# Substitutions in a nanobody against ClpS

The target is the bacterial ATP-dependent Clp protease adaptor ClpS.

Target sequence: MLEPLYHLVLLDDDQHTYAYVIEMLGKIFGYGREKSFALARIVDTAGRVVVETADHERVTLDQGKIHGYGPDPRIPTSKGSMSAVVEAADGS

Starting nanobody, numbered sequentially along the chain: QLQLVESGGGLVQAGGSLRLSCTASGSTGDAGWFRQGPGKEREFVAYILGDDSFKYYADSVKGRFTISRDNAKNTLYLQMNSLKSEDTAVYYCAASRGFILKSGVWGKGTRVTVSS

Co-folded model of the target and the binder:
Amino acid sequence: MLEPLYHLVLLDDDQHTYAYVIEMLGKIFGYGREKSFALARIVDTAGRVVVETADHERVTLDQGKIHGYGPDPRIPTSKGSMSAVVEAADGS
Amino acid sequence: QLQLVESGGGLVQAGGSLRLSCTASGSTGDAGWFRQGPGKEREFVAYILGDDSFKYYADSVKGRFTISRDNAKNTLYLQMNSLKSEDTAVYYCAASRGFILKSGVWGKGTRVTVSS
């Protein structure tokens, strides 16, 4: 029996930099800089990017880490974290 | 408002070199080069993070192009070596406080034509 999978989807905004995304994805997921930059490029170009596909408990935990990472100090008007949503991977 | 002006484009023979410059009216943070070839969508070429710690290149230009920046002059450079006809495009510089496509500032472009 296959476990249901979920996507953790990072959403774009104008209050965070590429450097912030690379740092955050490295800290939360252990991704290298090249992968993290590629993900940042996708969220910039498409408005959203899947950063993780896993079971519901894992993606919910990691969503909380994204929501708690904080503002980008490189942007004076940044007041909080980026947003992420959890979506079912199989379309159900 | 931040303004970016590209220069250094022109006609060059295949195998040749060009150096593009992008002069900013102020500090730029994260910055990069993009290009749009005839009949194509704009594509990523090279990117440099605000502290110059990391540079990233499209696979099609790795080993041939080098991005650099002189923060004292607010100028971004693209050194293009071993040019190919496929590199023919209008080259744009861009800089952003956030994501380039959402909140970035773009120059008007400089044309590079590579002849065989």

All structures and binding effects here are computed predictions, and none is an experimental finding.

## Step 1: G98→P and F99→L

True or false: with G98→P and F99→L, the binder no longer binds as well as its parent, the starting design.

Prediction: True, it binds less well. In the parent, G98 grazes the target, while F99 nestles among target D12, Y18, V21, V43, D44 and M82. The variant has no reliable pose, so contacts cannot explain the loss. The parent stays.

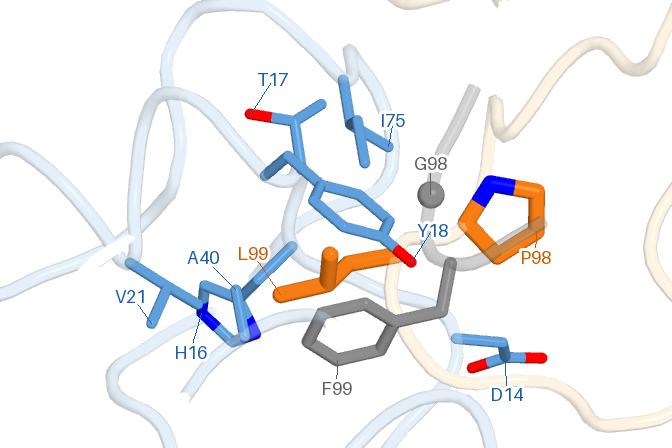
F99→L and G98→P near target H16, Y18 and V21, with old side chains gray, new ones orange and target residues blue. Each close-up shows one of several predicted models, with close polar atoms joined by dashes; the description keeps to bonds found in a majority of the models.

## Step 2: S53→G, R97→L and L101→H

How would S53→G, R97→L and L101→H change engagement with the target?

Prediction: They strengthen it. H101 keeps leucine's backbone hydrogen bond to target D44 and its packing against D44 and T45, and adds another hydrogen bond to D44. G53 gives up a faint contact with target R33, and L97, like the arginine, only skims the target. Binder D51 and D52 gain salt bridges to target R74 and R33, respectively.

The new polar contacts may explain the gain, though no substitution is isolated. This variant becomes the parent.

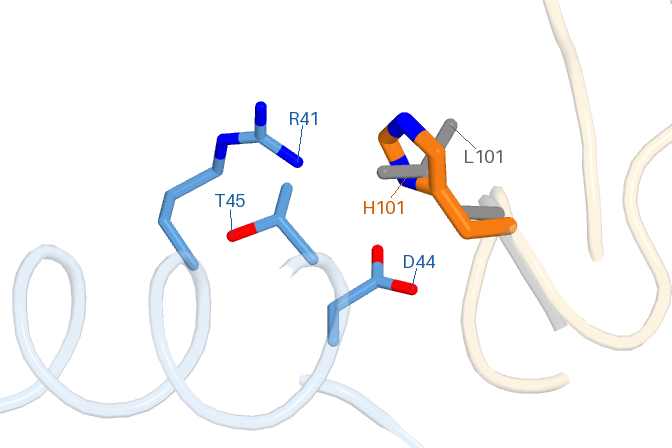
L101→H beside target R41, D44 and T45.

## Step 3: D51→S, S96→N and K102→G

Will D51→S, S96→N and K102→G let the binder engage more strongly?

Prediction: No, far less strongly. S96 has no lasting contact, but D51 and K102 form salt bridges with target R74 and D12, respectively. Removing both charges is a plausible cause, although the variant cannot be placed with confidence. The parent is kept.

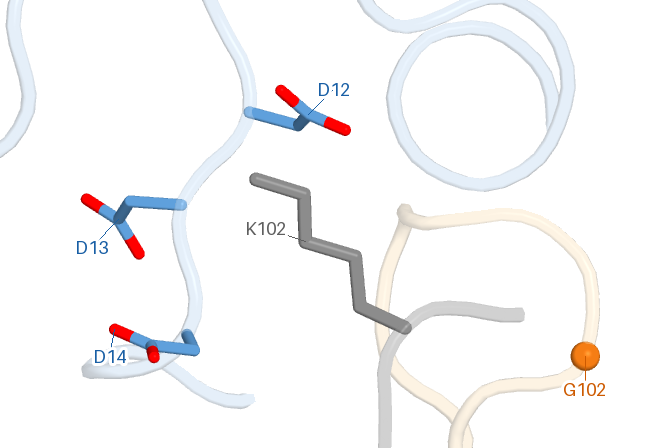
K102→G near target D12, D13 and D14, with the variant laid onto the parent's pose.

## Step 4: I100→R and K102→S

Could I100→R and K102→S give the binder a tighter hold?

Prediction: No, a looser one. S102 loses the salt bridge to target D12, which R100 takes over while keeping the backbone hydrogen bond to target D44. Despite some new contacts nearby, binder D51 loses its salt bridge and H101 its backbone bond. Moving the positive charge apparently fails to reproduce the parent's arrangement, and both substitutions are dropped.

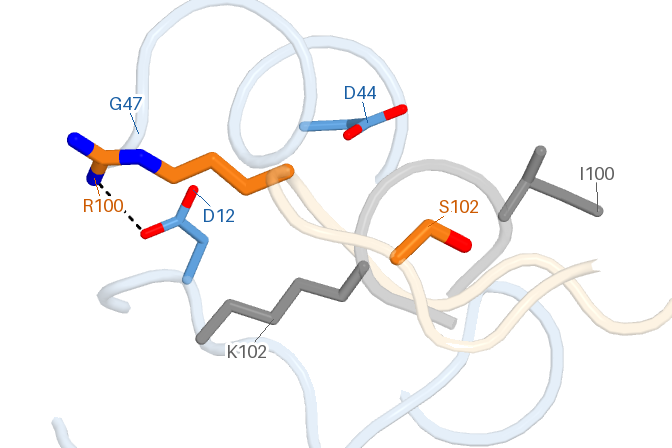
I100→R and K102→S near target D12 and D44, with the parent laid onto the new pose.

## Step 5: D51→S and G98→I

Is it true that D51→S and G98→I would leave binding unaffected?

Prediction: No, binding would drop. I98 rests against target D14 and I75, where glycine made only slight contact with the target, but S51 loses the salt bridge to target R74. Either the lost charge pair outweighs the added packing, or the loop fares better with flexible glycine. The parent stays.

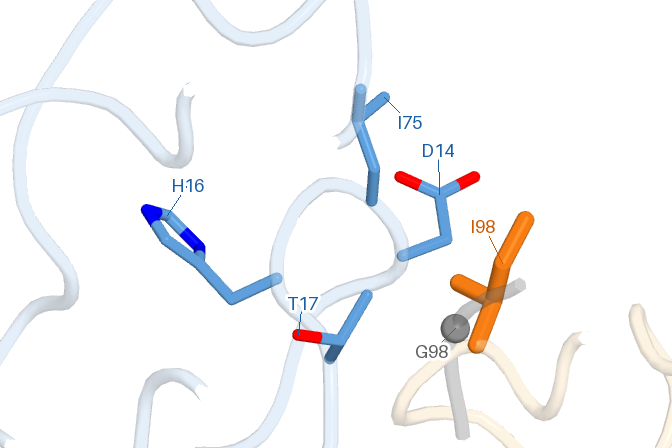
G98→I among target D14, H16, T17 and I75.

## Step 6: Y56→R, F99→R and H101→A

Do Y56→R, F99→R and H101→A compromise binding relative to the parent?

Prediction: Yes, they do. R56 trades tyrosine's contacts with target I22 and R33 for a salt bridge to E34. R99 merely brushes target D44, A101 loses its hydrogen bonds there, and the binder shifts. Charged arginine probably suits the partly hydrophobic site of F99 poorly. None is carried forward.

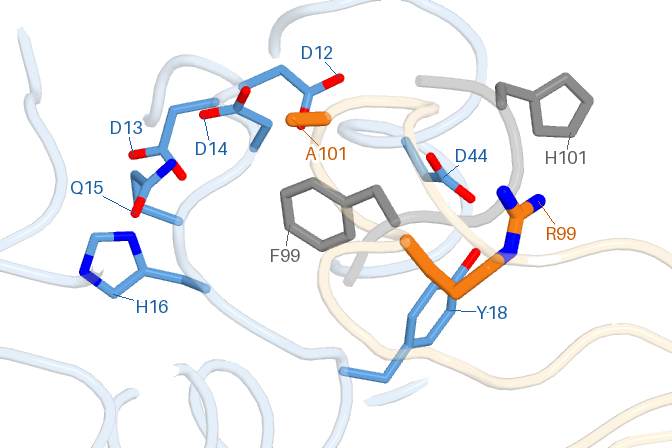
F99→R and H101→A near target D12, Y18 and D44.

## Step 7: G29→Y and F54→A

True or false: with G29→Y and F54→A, the binder no longer binds as well as the parent.

Prediction: False; it binds far better. Y29 just reaches target R74, whereas glycine had no stable contact. A54 retains only a trace of phenylalanine's packing against target R33. Binder D51 gains contact with target A19, while binder L49 eases away from target I22. These small changes do not explain so large a gain. This variant becomes the parent.

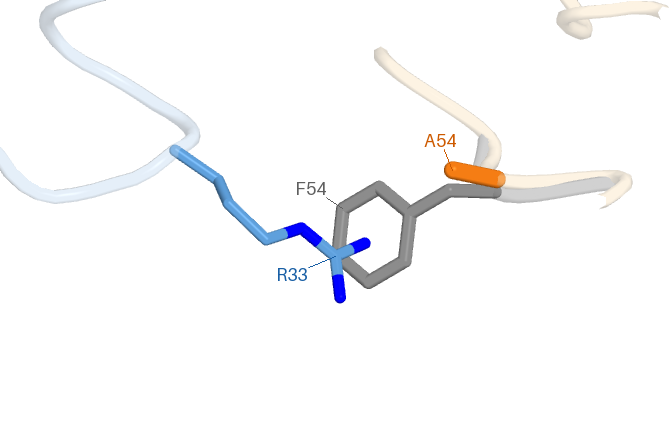
F54→A beside target R33.

## Step 8: D51→E and F99→L

How would D51→E and F99→L change engagement with the target?

Prediction: They weaken it greatly. E51 preserves the contact with target A19 and the salt bridge to R74. L99 still meets target Y18 and D44 and adds a backbone hydrogen bond to H16, but loses D12, V21, V43 and M82. Binder K102 also loses its salt bridge.

The likelier cause is that leucine underfills the ring's site, though the two substitutions are not separated. The parent stays.

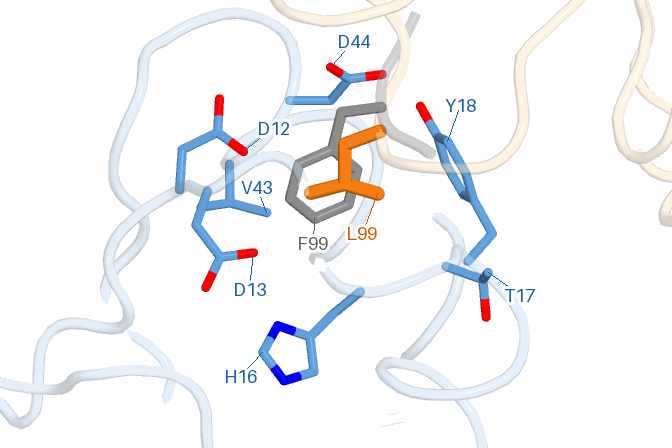
F99→L among target D12, H16, Y18, V43 and D44.

## Step 9: G98→I, F99→L and I100→L

Will G98→I, F99→L and I100→L let the binder engage more strongly?

Prediction: No, much less strongly. I98 adds packing against target D14 and I75, and L100 keeps the backbone bond to target D44. However, L99 again covers less of the site than phenylalanine, and K102 again loses its bridge to target D12. Extra bulk next door seems no substitute for the ring. The parent is retained.

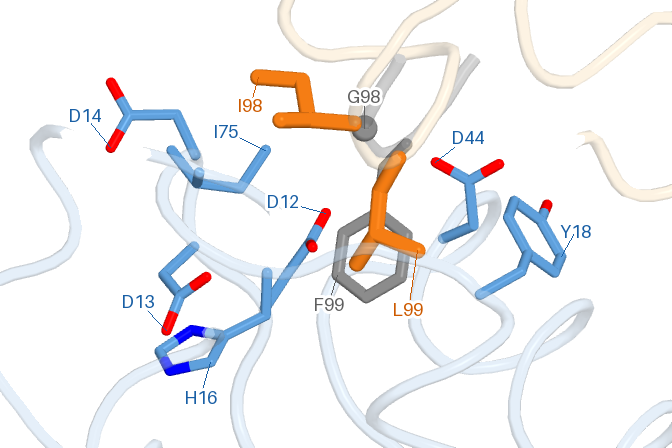
F99→L and G98→I near target D14, Y18, D44 and I75.

## Step 10: Y47→F and K102→R

Could Y47→F and K102→R tighten the binder's hold?

Prediction: No, the hold stays similar. F47 lies against target Y18 and F37 as tyrosine does, suggesting that the hydroxyl is dispensable. R102 keeps the salt bridge to target D12 and extends to D14, so either long, positive side chain appears to suit this acidic loop. With no clear gain, the parent stays.

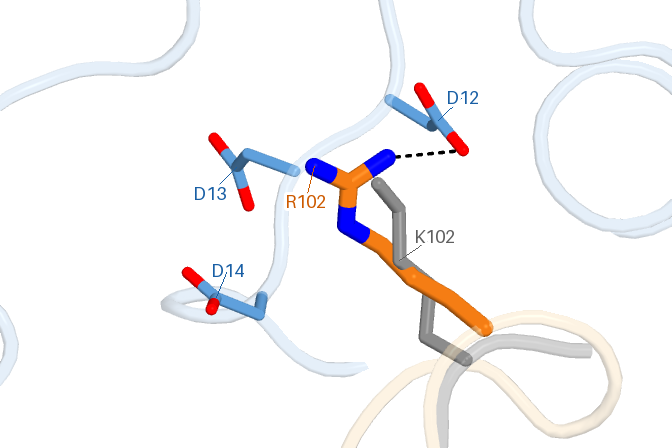
K102→R beside target D12, D13 and D14.

## Step 11: F99→L, I100→D and K102→H

Is it true that F99→L, I100→D and K102→H would leave binding unaffected?

Prediction: No, binding would fall sharply. No dependable pose emerges, so any explanation rests on chemistry. Leucine shrinks the side chain at 99, mostly neutral histidine replaces the lysine paired with target D12, and D100 brings negative charge toward an acidic surface. All three are discarded.

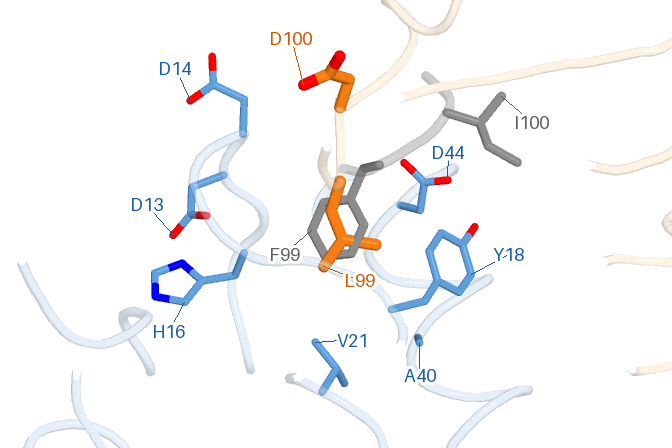
F99→L and I100→D near target D13, Y18, V21 and D44.

## Step 12: F99→K, I100→N and H101→R

Do F99→K, I100→N and H101→R compromise binding relative to the parent?

Prediction: Yes, severely. In the parent, this stretch supplies the aromatic packing of F99 and the backbone hydrogen bonds to target D44. The variant's placement is too uncertain to assign contacts, but extra positive charge apparently cannot make up for what is removed, even near target aspartates. The parent stays.

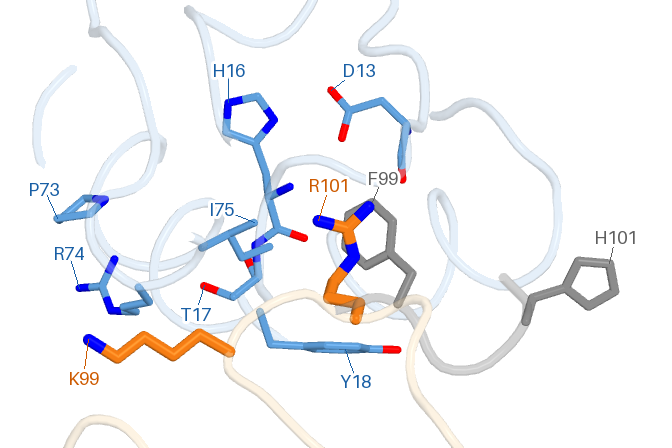
H101→R and F99→K with target D13, H16, Y18 and R74, the variant laid onto the parent's pose.

## Step 13: Y56→D and L97→F

True or false: with Y56→D and L97→F, the binder no longer binds as well as the parent.

Prediction: True, it binds far less well. D56 still touches target F37 and gains a salt bridge to R41, but gives up tyrosine's packing with target I22 and R33 and its hydrogen bond to R33. F97 only grazes target I75, where leucine sat closely. Binder F34 and F44 also lose packing. A new charge pair seems poor compensation for these losses, and the parent is kept.

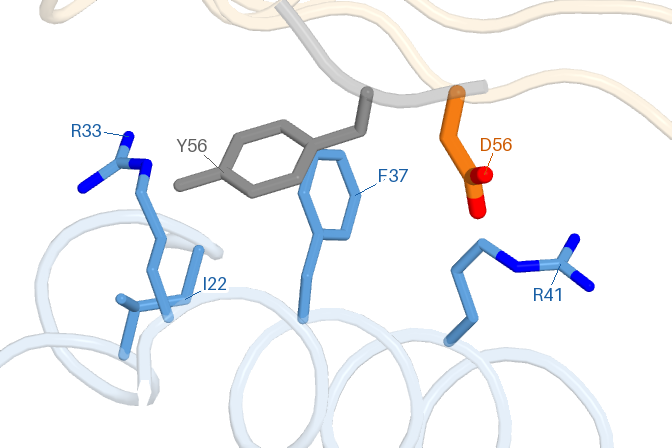
Y56→D among target I22, R33, F37 and R41.

## Step 14: Y47→A and Y56→L

How would Y47→A and Y56→L change engagement with the target?

Prediction: They weaken it substantially. Both positions still touch target F37, but A47 loses target Y18, and L56 loses target I22 and the hydrogen bond to R33. The binder shifts, and F99 loses its packing with target D12 and Y18. One or both tyrosines may therefore help orient the whole binder. Neither substitution is kept.

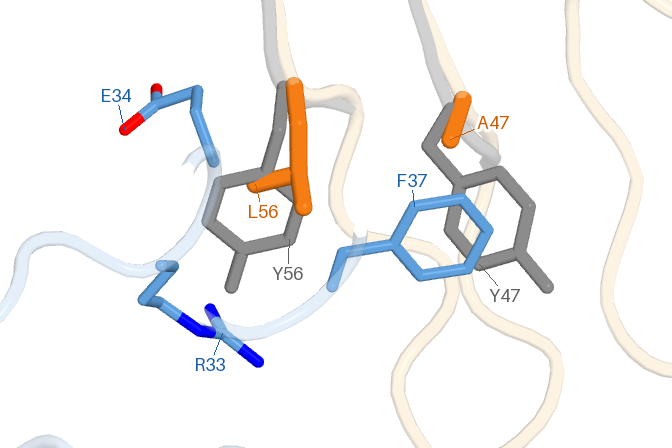
Y56→L and Y47→A near target R33, E34 and F37, with the parent laid onto the new pose.

## Step 15: G98→I and K102→G

Will G98→I and K102→G let the binder engage more strongly?

Prediction: No, far less strongly. Glycine at 102 removes the side chain that meets target D12 and D13, while isoleucine adds bulk at the lightly engaged position 98. There is no trustworthy pose to inspect, but the result fits a need for positive charge at 102. The parent stays.

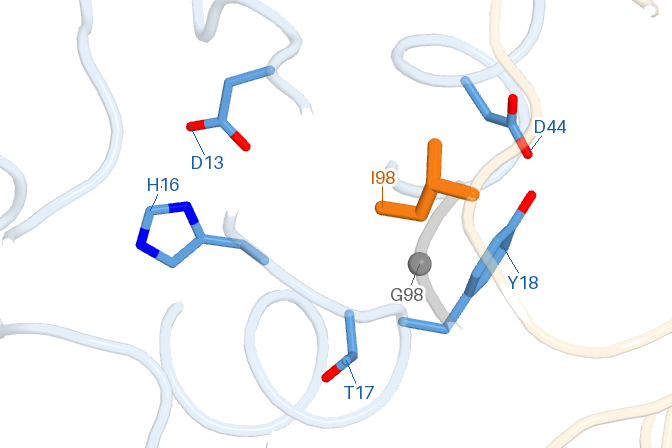
G98→I near target H16, T17 and Y18, with the variant laid onto the parent's pose.

## Step 16: D51→W and F99→T

Could D51→W and F99→T give the binder a tighter hold?

Prediction: No, a much looser one. W51 leans on target R74 but cannot form aspartate's salt bridge. Small, polar T99 leaves the ring's site and touches target D14. The binder moves, and Y56 loses its packing with target I22 and F37. Either substitution could be responsible, and both are dropped.

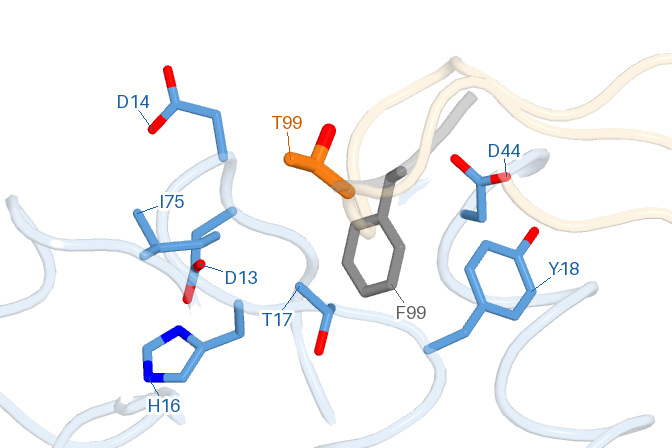
F99→T near target D14, H16, Y18 and D44.

## Step 17: Y29→L, L49→F and D51→P

Is it true that Y29→L, L49→F and D51→P would leave binding unaffected?

Prediction: No, binding would drop steeply. In the parent, Y29 and L49 make only glancing contacts, while D51 pairs with target R74. Proline removes that charge and restricts the backbone, and F49 might crowd the nearby target helix. Without a reliable pose, these remain guesses. The parent stays.

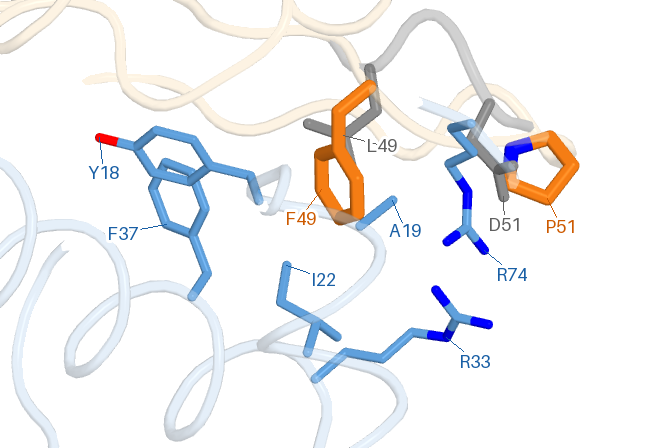
L49→F and D51→P near target Y18, A19, I22 and R74.

## Step 18: F99→L and K102→S

Do F99→L and K102→S compromise binding relative to the parent?

Prediction: Yes, heavily. L99 leaves phenylalanine's site for target I75. S102 loses the salt bridge to target D12 and makes a backbone hydrogen bond to target D44, while I100 loses its own. The loop appears to settle differently without its ring and charge. The parent is retained.

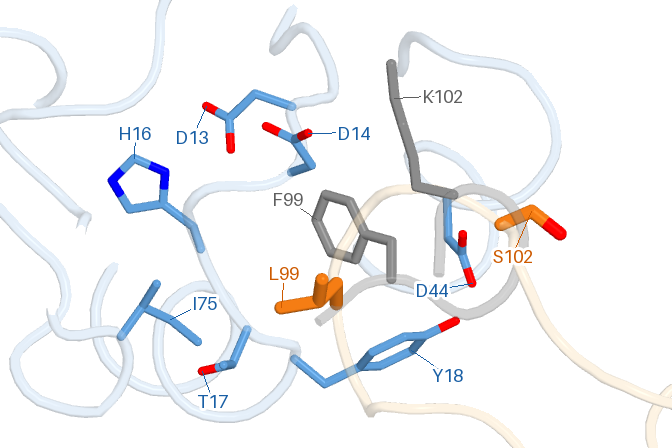
F99→L and K102→S near target Y18, D44 and I75.

## The final design

The best design overall comes from step 7 and carries G29→Y, S53→G, F54→A, R97→L and L101→H. It is predicted to bind far better than the start, and its interface is modelled with confidence.

Final sequence: QLQLVESGGGLVQAGGSLRLSCTASGSTYDAGWFRQGPGKEREFVAYILGDDGAKYYADSVKGRFTISRDNAKNTLYLQMNSLKSEDTAVYYCAASLGFIHKSGVWGKGTRVTVSS

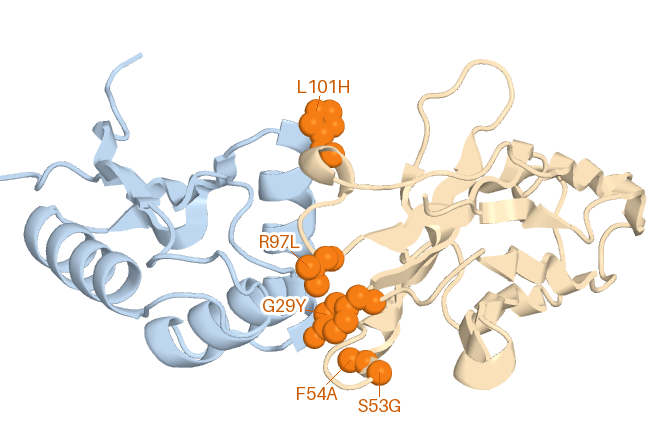
The final complex, with the target pale blue, the binder pale orange and side chains that differ from the start as orange spheres.

## What ClpS wants from a binder

Every step combines substitutions, so the role of each position is an inference. Most consistently, the predictions favor phenylalanine at binder position 99, against target Y18, V21, V43 and M82, and lysine or arginine at 102, paired with target D12. Between them, binder I100 and H101 make backbone hydrogen bonds to target D44.

Around target F37, the predictions favor aromatic side chains: tyrosine or phenylalanine at binder position 47 and tyrosine at 56. They also favor aspartate at 51, facing target R74. Binder F34, F44, K62 and L97 complete the modelled interface by meeting target R41, F37, E34 and I75, respectively.

The predicted gains come with this core intact, alongside small residues at binder positions 53 and 54, tyrosine at 29, leucine at 97 and histidine at 101. The predictions disfavor replacing F99 with a smaller or charged residue, stripping the rings from 47 and 56, neutralizing 51 or 102 and, less certainly, replacing G98, even when new contacts appear in exchange.